# A nanobody on the aromatic patch of a fructan hydrolase

The surface this binder covers runs from a loop through a short helix and a strand into another loop, mixing aromatic side chains with charged ones. It belongs to a fructan hydrolase from Bacteroidales, and the sequence may be just one domain of that protein. All structures here are models, so every effect on binding is a prediction and none is a measurement.

Target: MEKTSRTYYAWVARDKRGTLRLFDKKPVRFKWFGEWSQCLVNLNPDDFPDVTWEDGPQRVELKMKLINE

Starting nanobody (VHH): QVQLQESGGGLVQAGGSLRLSCTASGRTSSIKYRGWFRQAPGKEREFVATVAVRIPRTDYADSVKGRFTISRDNAKNTVYLQMNSLKPEDTAVYYCAAEVQLSDDSSEVETYWGQGTQVTVSS

Backbone model:
């Protein structure tokens, strides 16, 4: 039986204050708060250390598989 | 299209208080953030305060923290700026503003501005 593995594409962007965020749609910059629009989750800020507030949204791959025994 | 109308400006003595109001009309459901900026003669327009429309988030310029409070009444499409302990350096034209997302596919927002209301703080 073949294990299910799926690749999705998403975006990451870093807030002005350093929070790294993951998005299912290209996010929108809100300059007044220094934050990107609604996200799926926050990531570990060290996951993509070179992505900055100024860089804007960057494309990433999400690879997921069910965790079976 | 969003239209913004300020009111409540005027002349006040140092130490006094004023409350500014800003009512939005038009495509108000697209507004994500409301805010206040100010511009003194010969200076660039500077940020004062902002509030998110759908979540309880606010932010303030350091120069007004503890003295100014932004609030909103979504049912009336109105935001307020309560200004206490006013100083002569608060003298400026105060503009309300809105950040609006017009398209789900864009990273762009548009900023809409009111016409401004004069606040003058005498010593």
């Amino acid at each position: 039986m073949e294990k299910t593995s799926r690749t999705y594409y998403a975006w990451v962007a870093r807030d002005k204050r350093g929070t790294l965020r993951l998005f299912d749609k290209k996010p929108v910059r809100f300059k007044w708060f220094g934050e990107w629009s609604q996200c799926l989750v926050n990531l570990n800020p060290d996951d993509f250390p070179d992505v900055t507030w100024e860089d804007g949204p960057q494309r990433v791959e999400l690879k997921m598989k069910l965790i079976n025994e | 299209q969003v239209q913004l109308q300020e009111s409540g400006g005027g002349l006040v003595q140092a130490g006094g208080s004023l409350r500014l109001s800003c009512t939005a009309s038009g495509r108000t459901s697209s507004i994500k953030y409301r805010g206040w900026f100010r511009q003194a003669p010969g200076k660039e327009r500077e940020f004062v305060a902002t509030v998110a429309v759908r979540i309880p988030r606010t932010d303030y310029a350091d120069s007004v923290k503890g003295r100014f409070t932004i609030s909103r009444d979504n049912a009336k499409n109105t935001v307020y700026l309560q200004m206490n302990s006013l100083k002569p350096e608060d003298t400026a034209v105060y503009y309300c503003a809105a950040e609006v997302q017009l398209s789900d596919d864009s990273s762009e927002v548009e900023t809409y501005w009111g016409q401004g209301t004069q606040v003058t703080v005498s010593s």

Residues are numbered sequentially along each chain, not by an antibody scheme. All substitutions are in the binder. Each candidate is built on and compared with the reference, the best design so far.

## The CDR2 and CDR3 loops

How does R54Y rate as a modification to the starting design?

Prediction: beneficial, most likely. The starting design, with Arg54 in CDR2, cannot be placed reliably on the target. The variant can, yet Tyr54 has no lasting contact with it, so the contacts do not explain the gain. R54Y enters the reference.

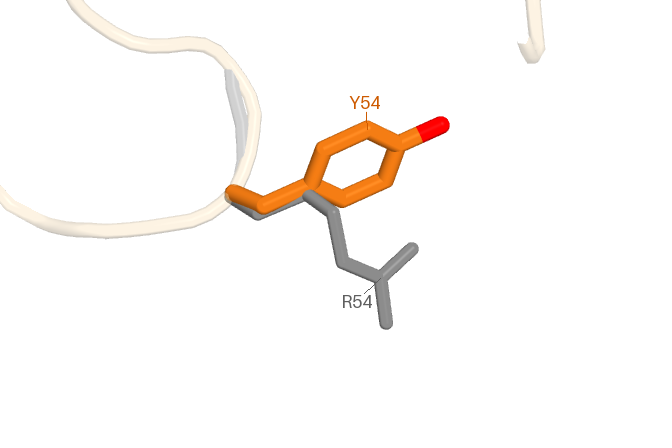
R54Y, with the old binder laid onto the new pose and no target residue near enough to draw; close-ups show old side chains in gray, new ones in orange and target residues in blue. The close-ups each come from a single predicted structure, whose polar contacts are dashed; the text counts only contacts that most of the models share.

Suppose S106I were present. Would the nanobody become a poorer binder?

Prediction: yes, a poorer one. Ser106 in CDR3 only grazes the target's Val28, and with isoleucine the model finds no dependable pose. A greasy, branched side chain may be ill suited to this peripheral spot.

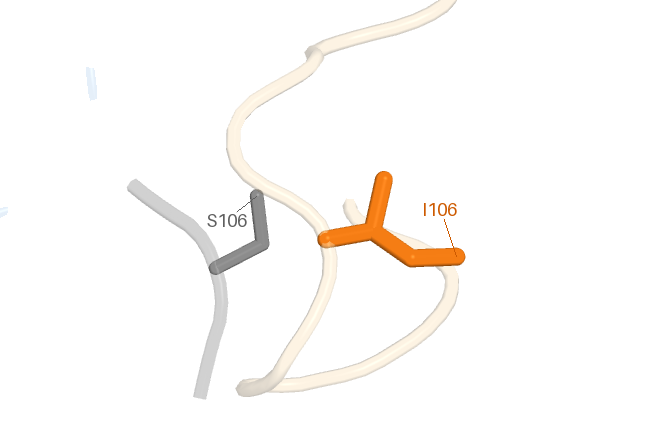
S106I laid onto the earlier design's pose, with no target residue in drawing range.

Is the T111V variant better, worse or a tie?

Prediction: worse. Thr111 in CDR3 rests against the target's Trp32, and with valine the pose becomes uncertain. The two side chains are nearly the same shape, which suggests that threonine's hydroxyl matters.

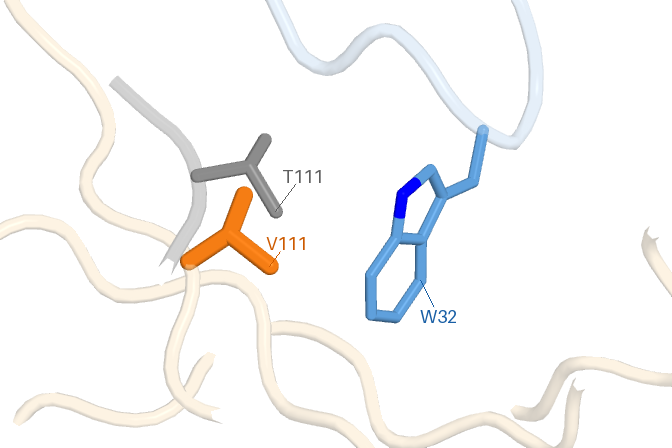
T111V beside the target's Trp32.

## Facing the target's helix

Which way does affinity move with Y33S?

Prediction: upward. Tyr33 in CDR1 lies against the target's Phe30 and Trp32, whereas serine keeps only Trp32. The binder's Ala52 now reaches the target's Phe30 and Phe33, and the binder's Glu99 shifts from Phe30 to Lys31. Removing the ring seems to let the target's aromatics settle closer to CDR2. Y33S joins the reference.

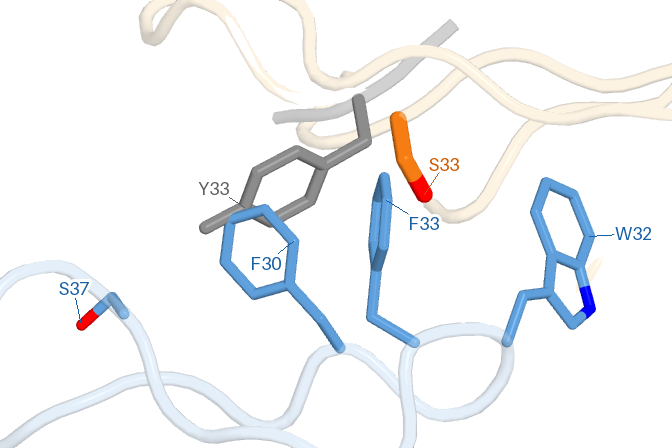
Y33S with the target's Phe30, Trp32, Phe33 and Ser37.

What is A98V likely to do to binding?

Prediction: likely nothing. Either side chain at this CDR3 position merely brushes the target's Trp32, so the added bulk apparently finds little to grip. The reference keeps Ala98.

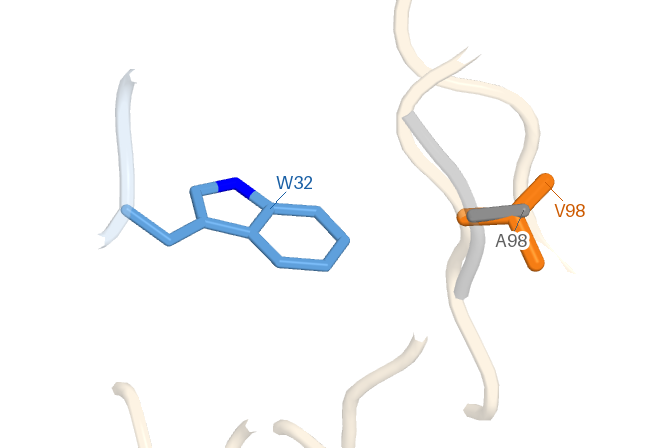
A98V near the target's Trp32.

Would the S33W variant bind less well than the reference?

Prediction: yes, far less well. Trp33 in the binder touches the target's Phe30, Trp32 and Phe33, where serine meets only Trp32. However, the binder's Ala52 loses both phenylalanines. As with tyrosine, a large ring here appears to get between them and CDR2.

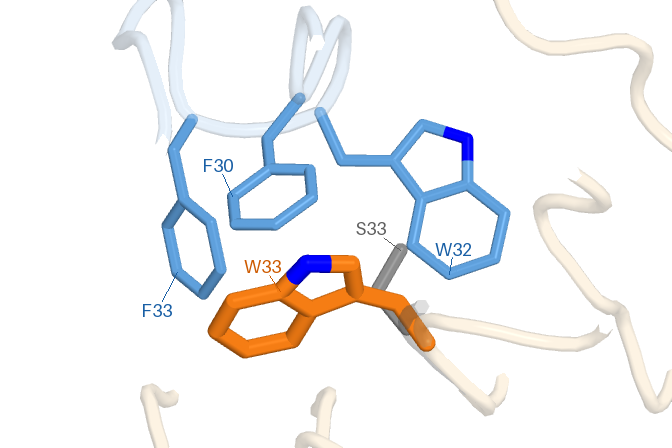
S33W among the target's Phe30, Trp32 and Phe33.

How does S33W+S107E rate as a modification?

Prediction: very harmful, most likely. In the reference, Ser107 in CDR3 nestles against the target's Lys26 and Pro57 and forms a backbone-to-backbone hydrogen bond with Arg29. The variant has no reliable pose. S33W is a large predicted loss alone, so the share of S107E is unknown.

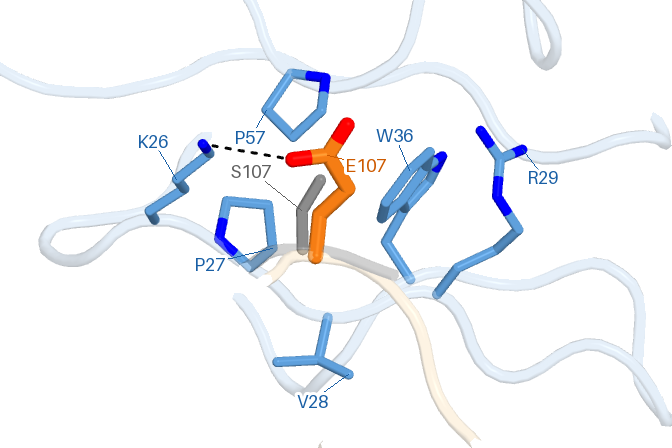
S107E with the target's Lys26, Pro27, Val28, Arg29, Trp36 and Pro57.

Suppose S33W+A97M were present. Would binding suffer?

Prediction: yes, greatly. Ala97 in CDR3 sits against the target's Trp32, but methionine holds no stable contact. The binder's Trp33 meets Phe30 and Phe33, while Thr50 loses Trp32 and Ala52 loses both phenylalanines. New contacts from the binder's Phe47 to Phe33 and Trp113 to Trp32 do not compensate. With S33W present, methionine cannot be judged separately.

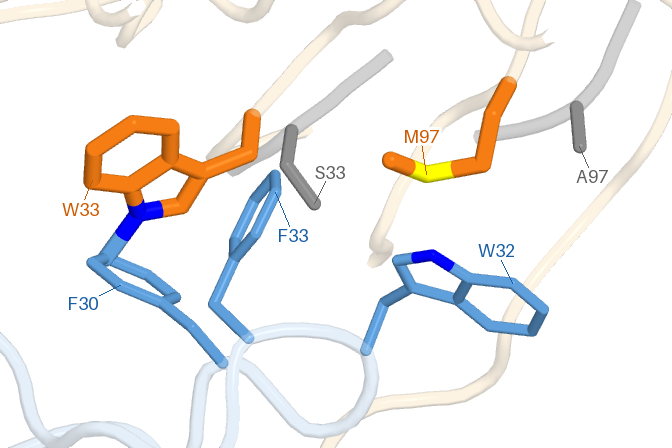
S33W+A97M around the target's Phe30, Trp32 and Phe33.

## Either side of the helix

Is V51I+S107N better, worse or a tie?

Prediction: worse. Position 51 in CDR2 still only skims the target's Phe33. Asn107 keeps serine's contacts with the target's Lys26 and Pro57 and the backbone bond to Arg29. These unchanged contacts neither explain the loss nor assign it to one substitution.

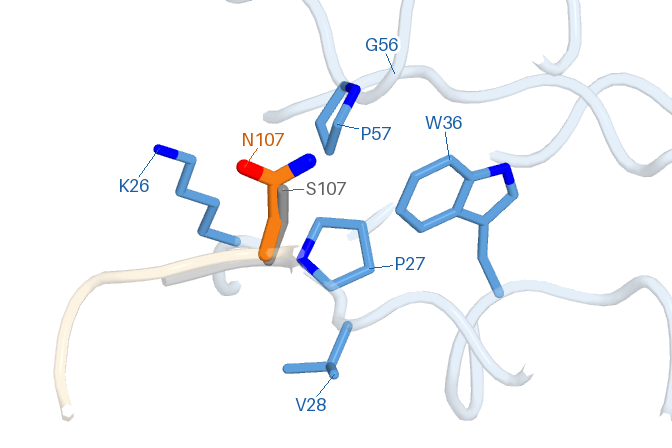
S107N with the target's Lys26, Pro27, Val28, Trp36, Gly56 and Pro57.

Which way does affinity move with S107D?

Prediction: downward. Asp107 preserves the same contacts, and the binder's Glu108 even gains packing against the target's Arg29, so the contacts offer no explanation. Possibly a small hydroxyl group fits beside the target's Pro57 more comfortably than a carboxylate.

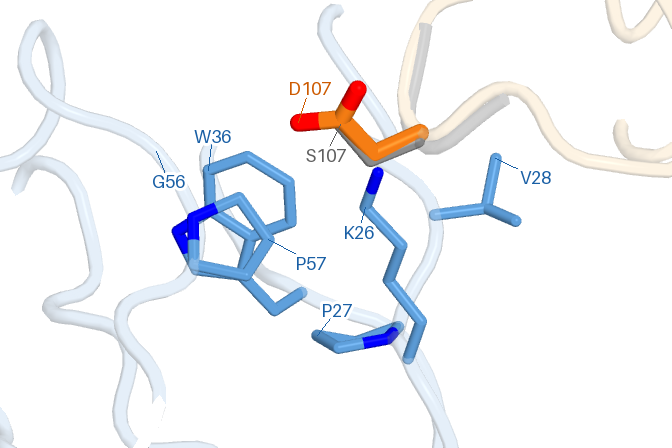
S107D with the target's Lys26, Pro27, Val28, Trp36, Gly56 and Pro57.

What is V51A likely to do to binding?

Prediction: likely nothing. Alanine, like valine, hardly reaches the target's Phe33, so this side chain probably adds little to the interface. The reference keeps Val51.

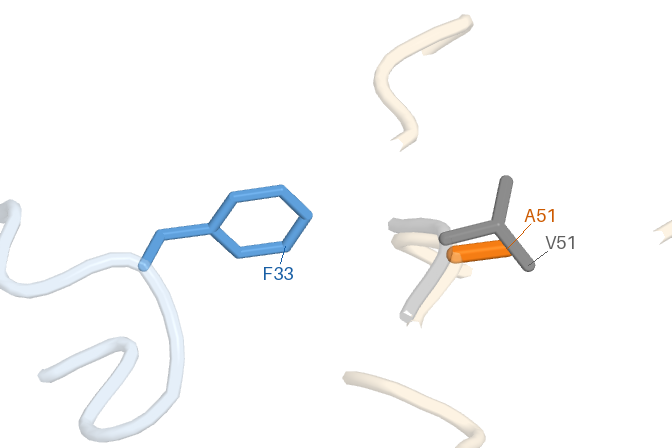
V51A near the target's Phe33.

Would the V109A variant bind less well than the reference?

Prediction: yes, less well. Val109 in CDR3 leans on the target's Lys31, while alanine makes a backbone hydrogen bond to it instead. The binder's Glu99 also loses its hydrogen bond to the backbone of Trp32. A lone methyl group may be too small to support the lysine's long side chain.

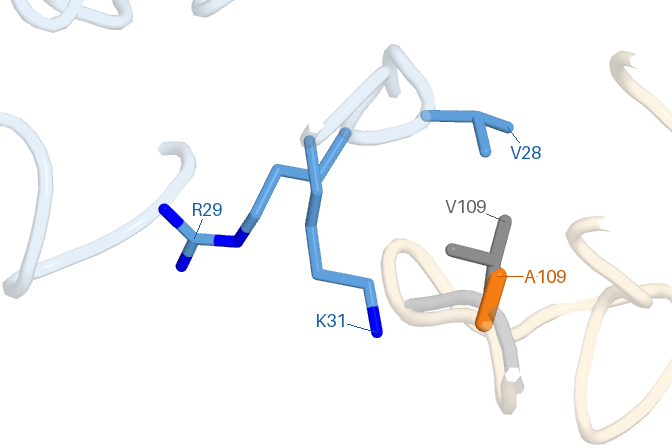
V109A with the target's Val28, Arg29 and Lys31.

## Around the target's Trp32 and Arg29

How does G35R+T111I rate as a modification?

Prediction: very harmful, most likely. In this reference, Gly35 in CDR1 lightly touches the target's Trp32, and Thr111 grazes Lys31 and Trp32. The variant cannot be placed with confidence. Arginine may crowd the tryptophan, and isoleucine removes the same hydroxyl as T111V, but the two effects cannot be separated.

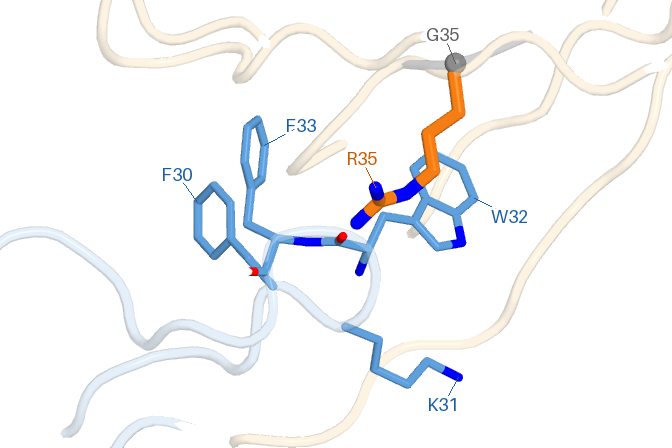
G35R, with the variant laid onto the earlier pose, beside the target's Phe30, Lys31, Trp32 and Phe33.

Suppose E108V were present. Would the nanobody become a poorer binder?

Prediction: yes, a much poorer one. Glu108 in CDR3 forms a salt bridge with the target's Arg29. Valine cannot pair with that charge and makes no consistent contact, and the binder's Ala52 also loses Phe30. The charge pair probably anchors this side of the interface.

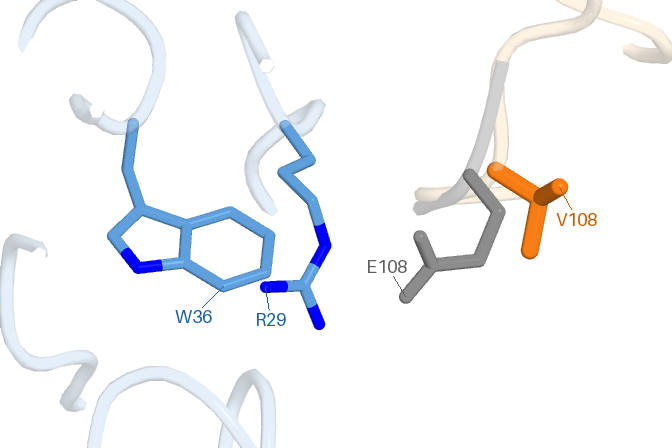
E108V with the target's Arg29 and Trp36.

Is the G35E variant better, worse or a tie?

Prediction: worse. The new glutamate presses on the target's Trp32, which glycine scarcely touches. Trp32 gains the binder's Phe47 but loses Ser33 and Ala97. At the target's Lys31, the binder's Glu99 swaps a hydrogen bond to the backbone for a salt bridge, and Thr111 adds a hydrogen bond. A side chain at binder position 35 seems to push the tryptophan out of its seat.

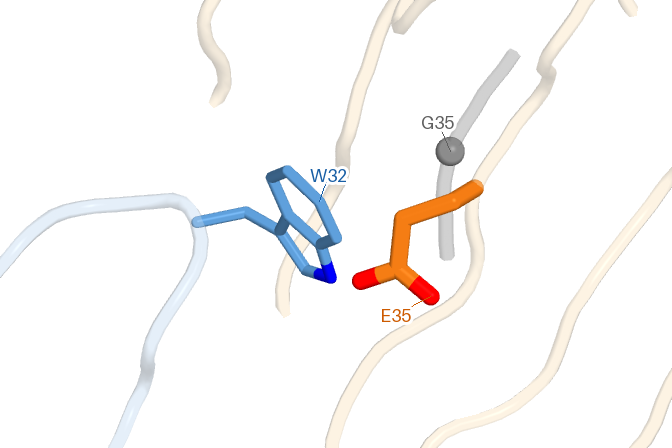
G35E beside the target's Trp32.

## The target's strand and flanking loops

Which way does affinity move with R57K+S107T?

Prediction: it stays about where it is. Lys57 in CDR2, like arginine, lies against the target's Phe33 and forms a salt bridge with the target's Glu35. Thr107 keeps serine's contacts, and the binder's Asp105 adds a backbone hydrogen bond to Lys26. Preserving the positive charge and the hydroxyl may be why little changes. Neither substitution is carried forward.

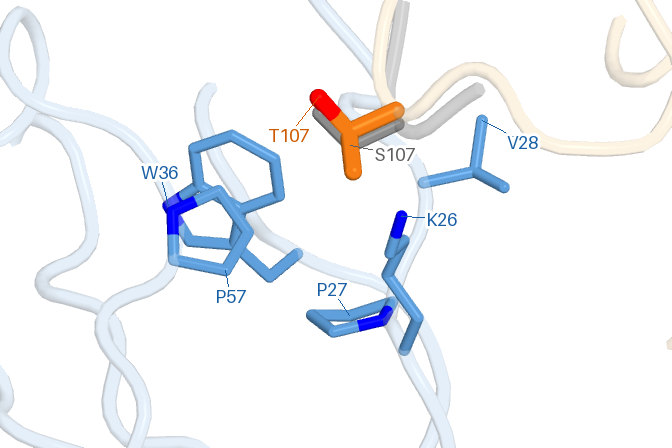
S107T with the target's Lys26, Pro27, Val28, Trp36 and Pro57.

What is I55E+T58S likely to do to binding?

Prediction: likely enhance it. Ile55 in CDR2 contacts only the target's Gln38. Glutamate reaches Phe30, Ser37 and Gln38, and adds a hydrogen bond to the Gln38 backbone that isoleucine's side chain cannot make. Position 58 remains marginal to the target's Phe33.

The binder's Arg57 gains contact with Phe30 and a hydrogen bond to the backbone of Trp36, while Trp32 gains the binder's Thr111 and loses Ser33. The contacts point toward Glu55, but neither substitution is tried alone. Both enter the reference.

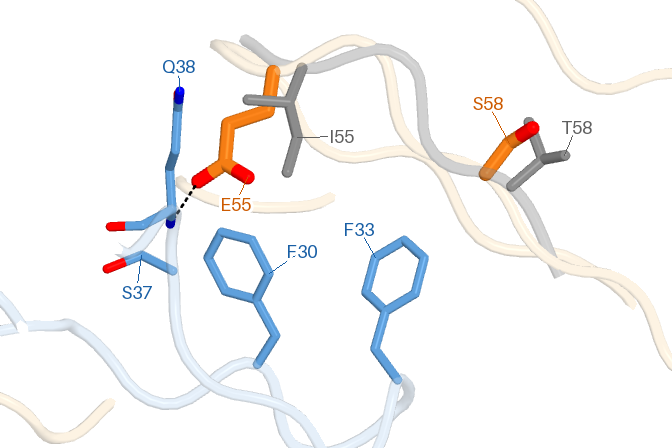
I55E+T58S with the target's Phe30, Phe33, Ser37 and Gln38.

Would the V109T variant bind less well than the reference?

Prediction: no, about as well. Like alanine, threonine trades packing on the target's Lys31 for a backbone hydrogen bond, and the binder's Glu99 loses its bond to the Trp32 backbone. This time Glu99 gains a salt bridge with Lys31. That bridge, or threonine's valine-like shape, may make up the difference. The reference keeps Val109.

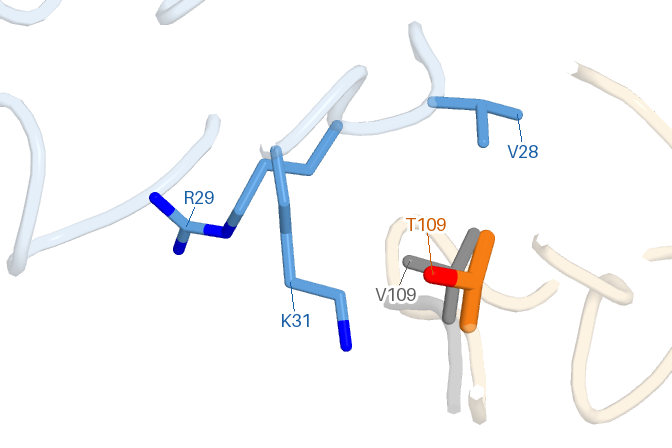
V109T with the target's Val28, Arg29 and Lys31.

## What this surface asks of a binder

The best design carries Y33S+R54Y+I55E+T58S. It is predicted to bind far better than the start, with moderate confidence in the modelled interface.

Final nanobody: QVQLQESGGGLVQAGGSLRLSCTASGRTSSIKSRGWFRQAPGKEREFVATVAVYEPRSDYADSVKGRFTISRDNAKNTVYLQMNSLKPEDTAVYYCAAEVQLSDDSSEVETYWGQGTQVTVSS

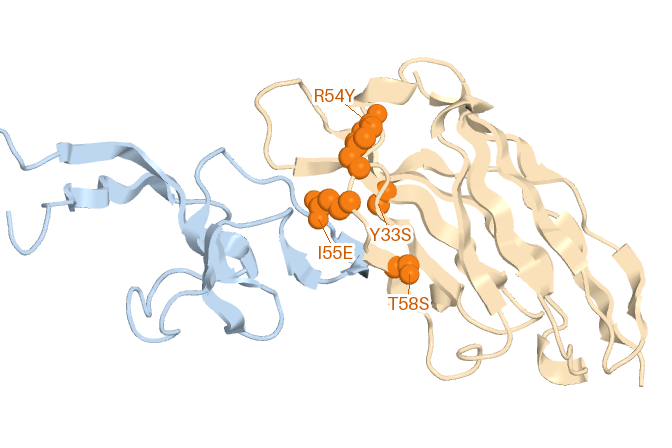
The whole final complex, with the target in pale blue, the binder in pale orange and side chains that differ from the start as orange spheres.

The predictions favor a binder that makes room for the target's Phe30, Trp32 and Phe33. The binder's Phe37, Thr50, Ala97, Glu99 and Thr111 surround the tryptophan, while Lys32, Thr50, Ala52, Glu55, Arg57 and Asp59 meet the phenylalanines. Serine is preferred at binder position 33, glycine at 35 and threonine at 111.

Around that patch, the models favor matched charges and hydrogen bonds to the target's backbone. The binder's Glu108 pairs with Arg29, and a positive side chain at 57 pairs with the target's Glu35. The binder's Glu55, Arg57, Glu99 and Ser107 all bond to backbone groups. Position 107 appears to suit a small hydroxyl side chain and 109 a branched one. Tyr54 is favored for reasons the contacts leave open, and positions 51 and 98 tolerate the modest single changes tried.

The predictions argue against large rings at binder position 33, long charged side chains at 35, aspartate at 107, alanine at 109, and hydrophobic replacements at 106, 108 and 111.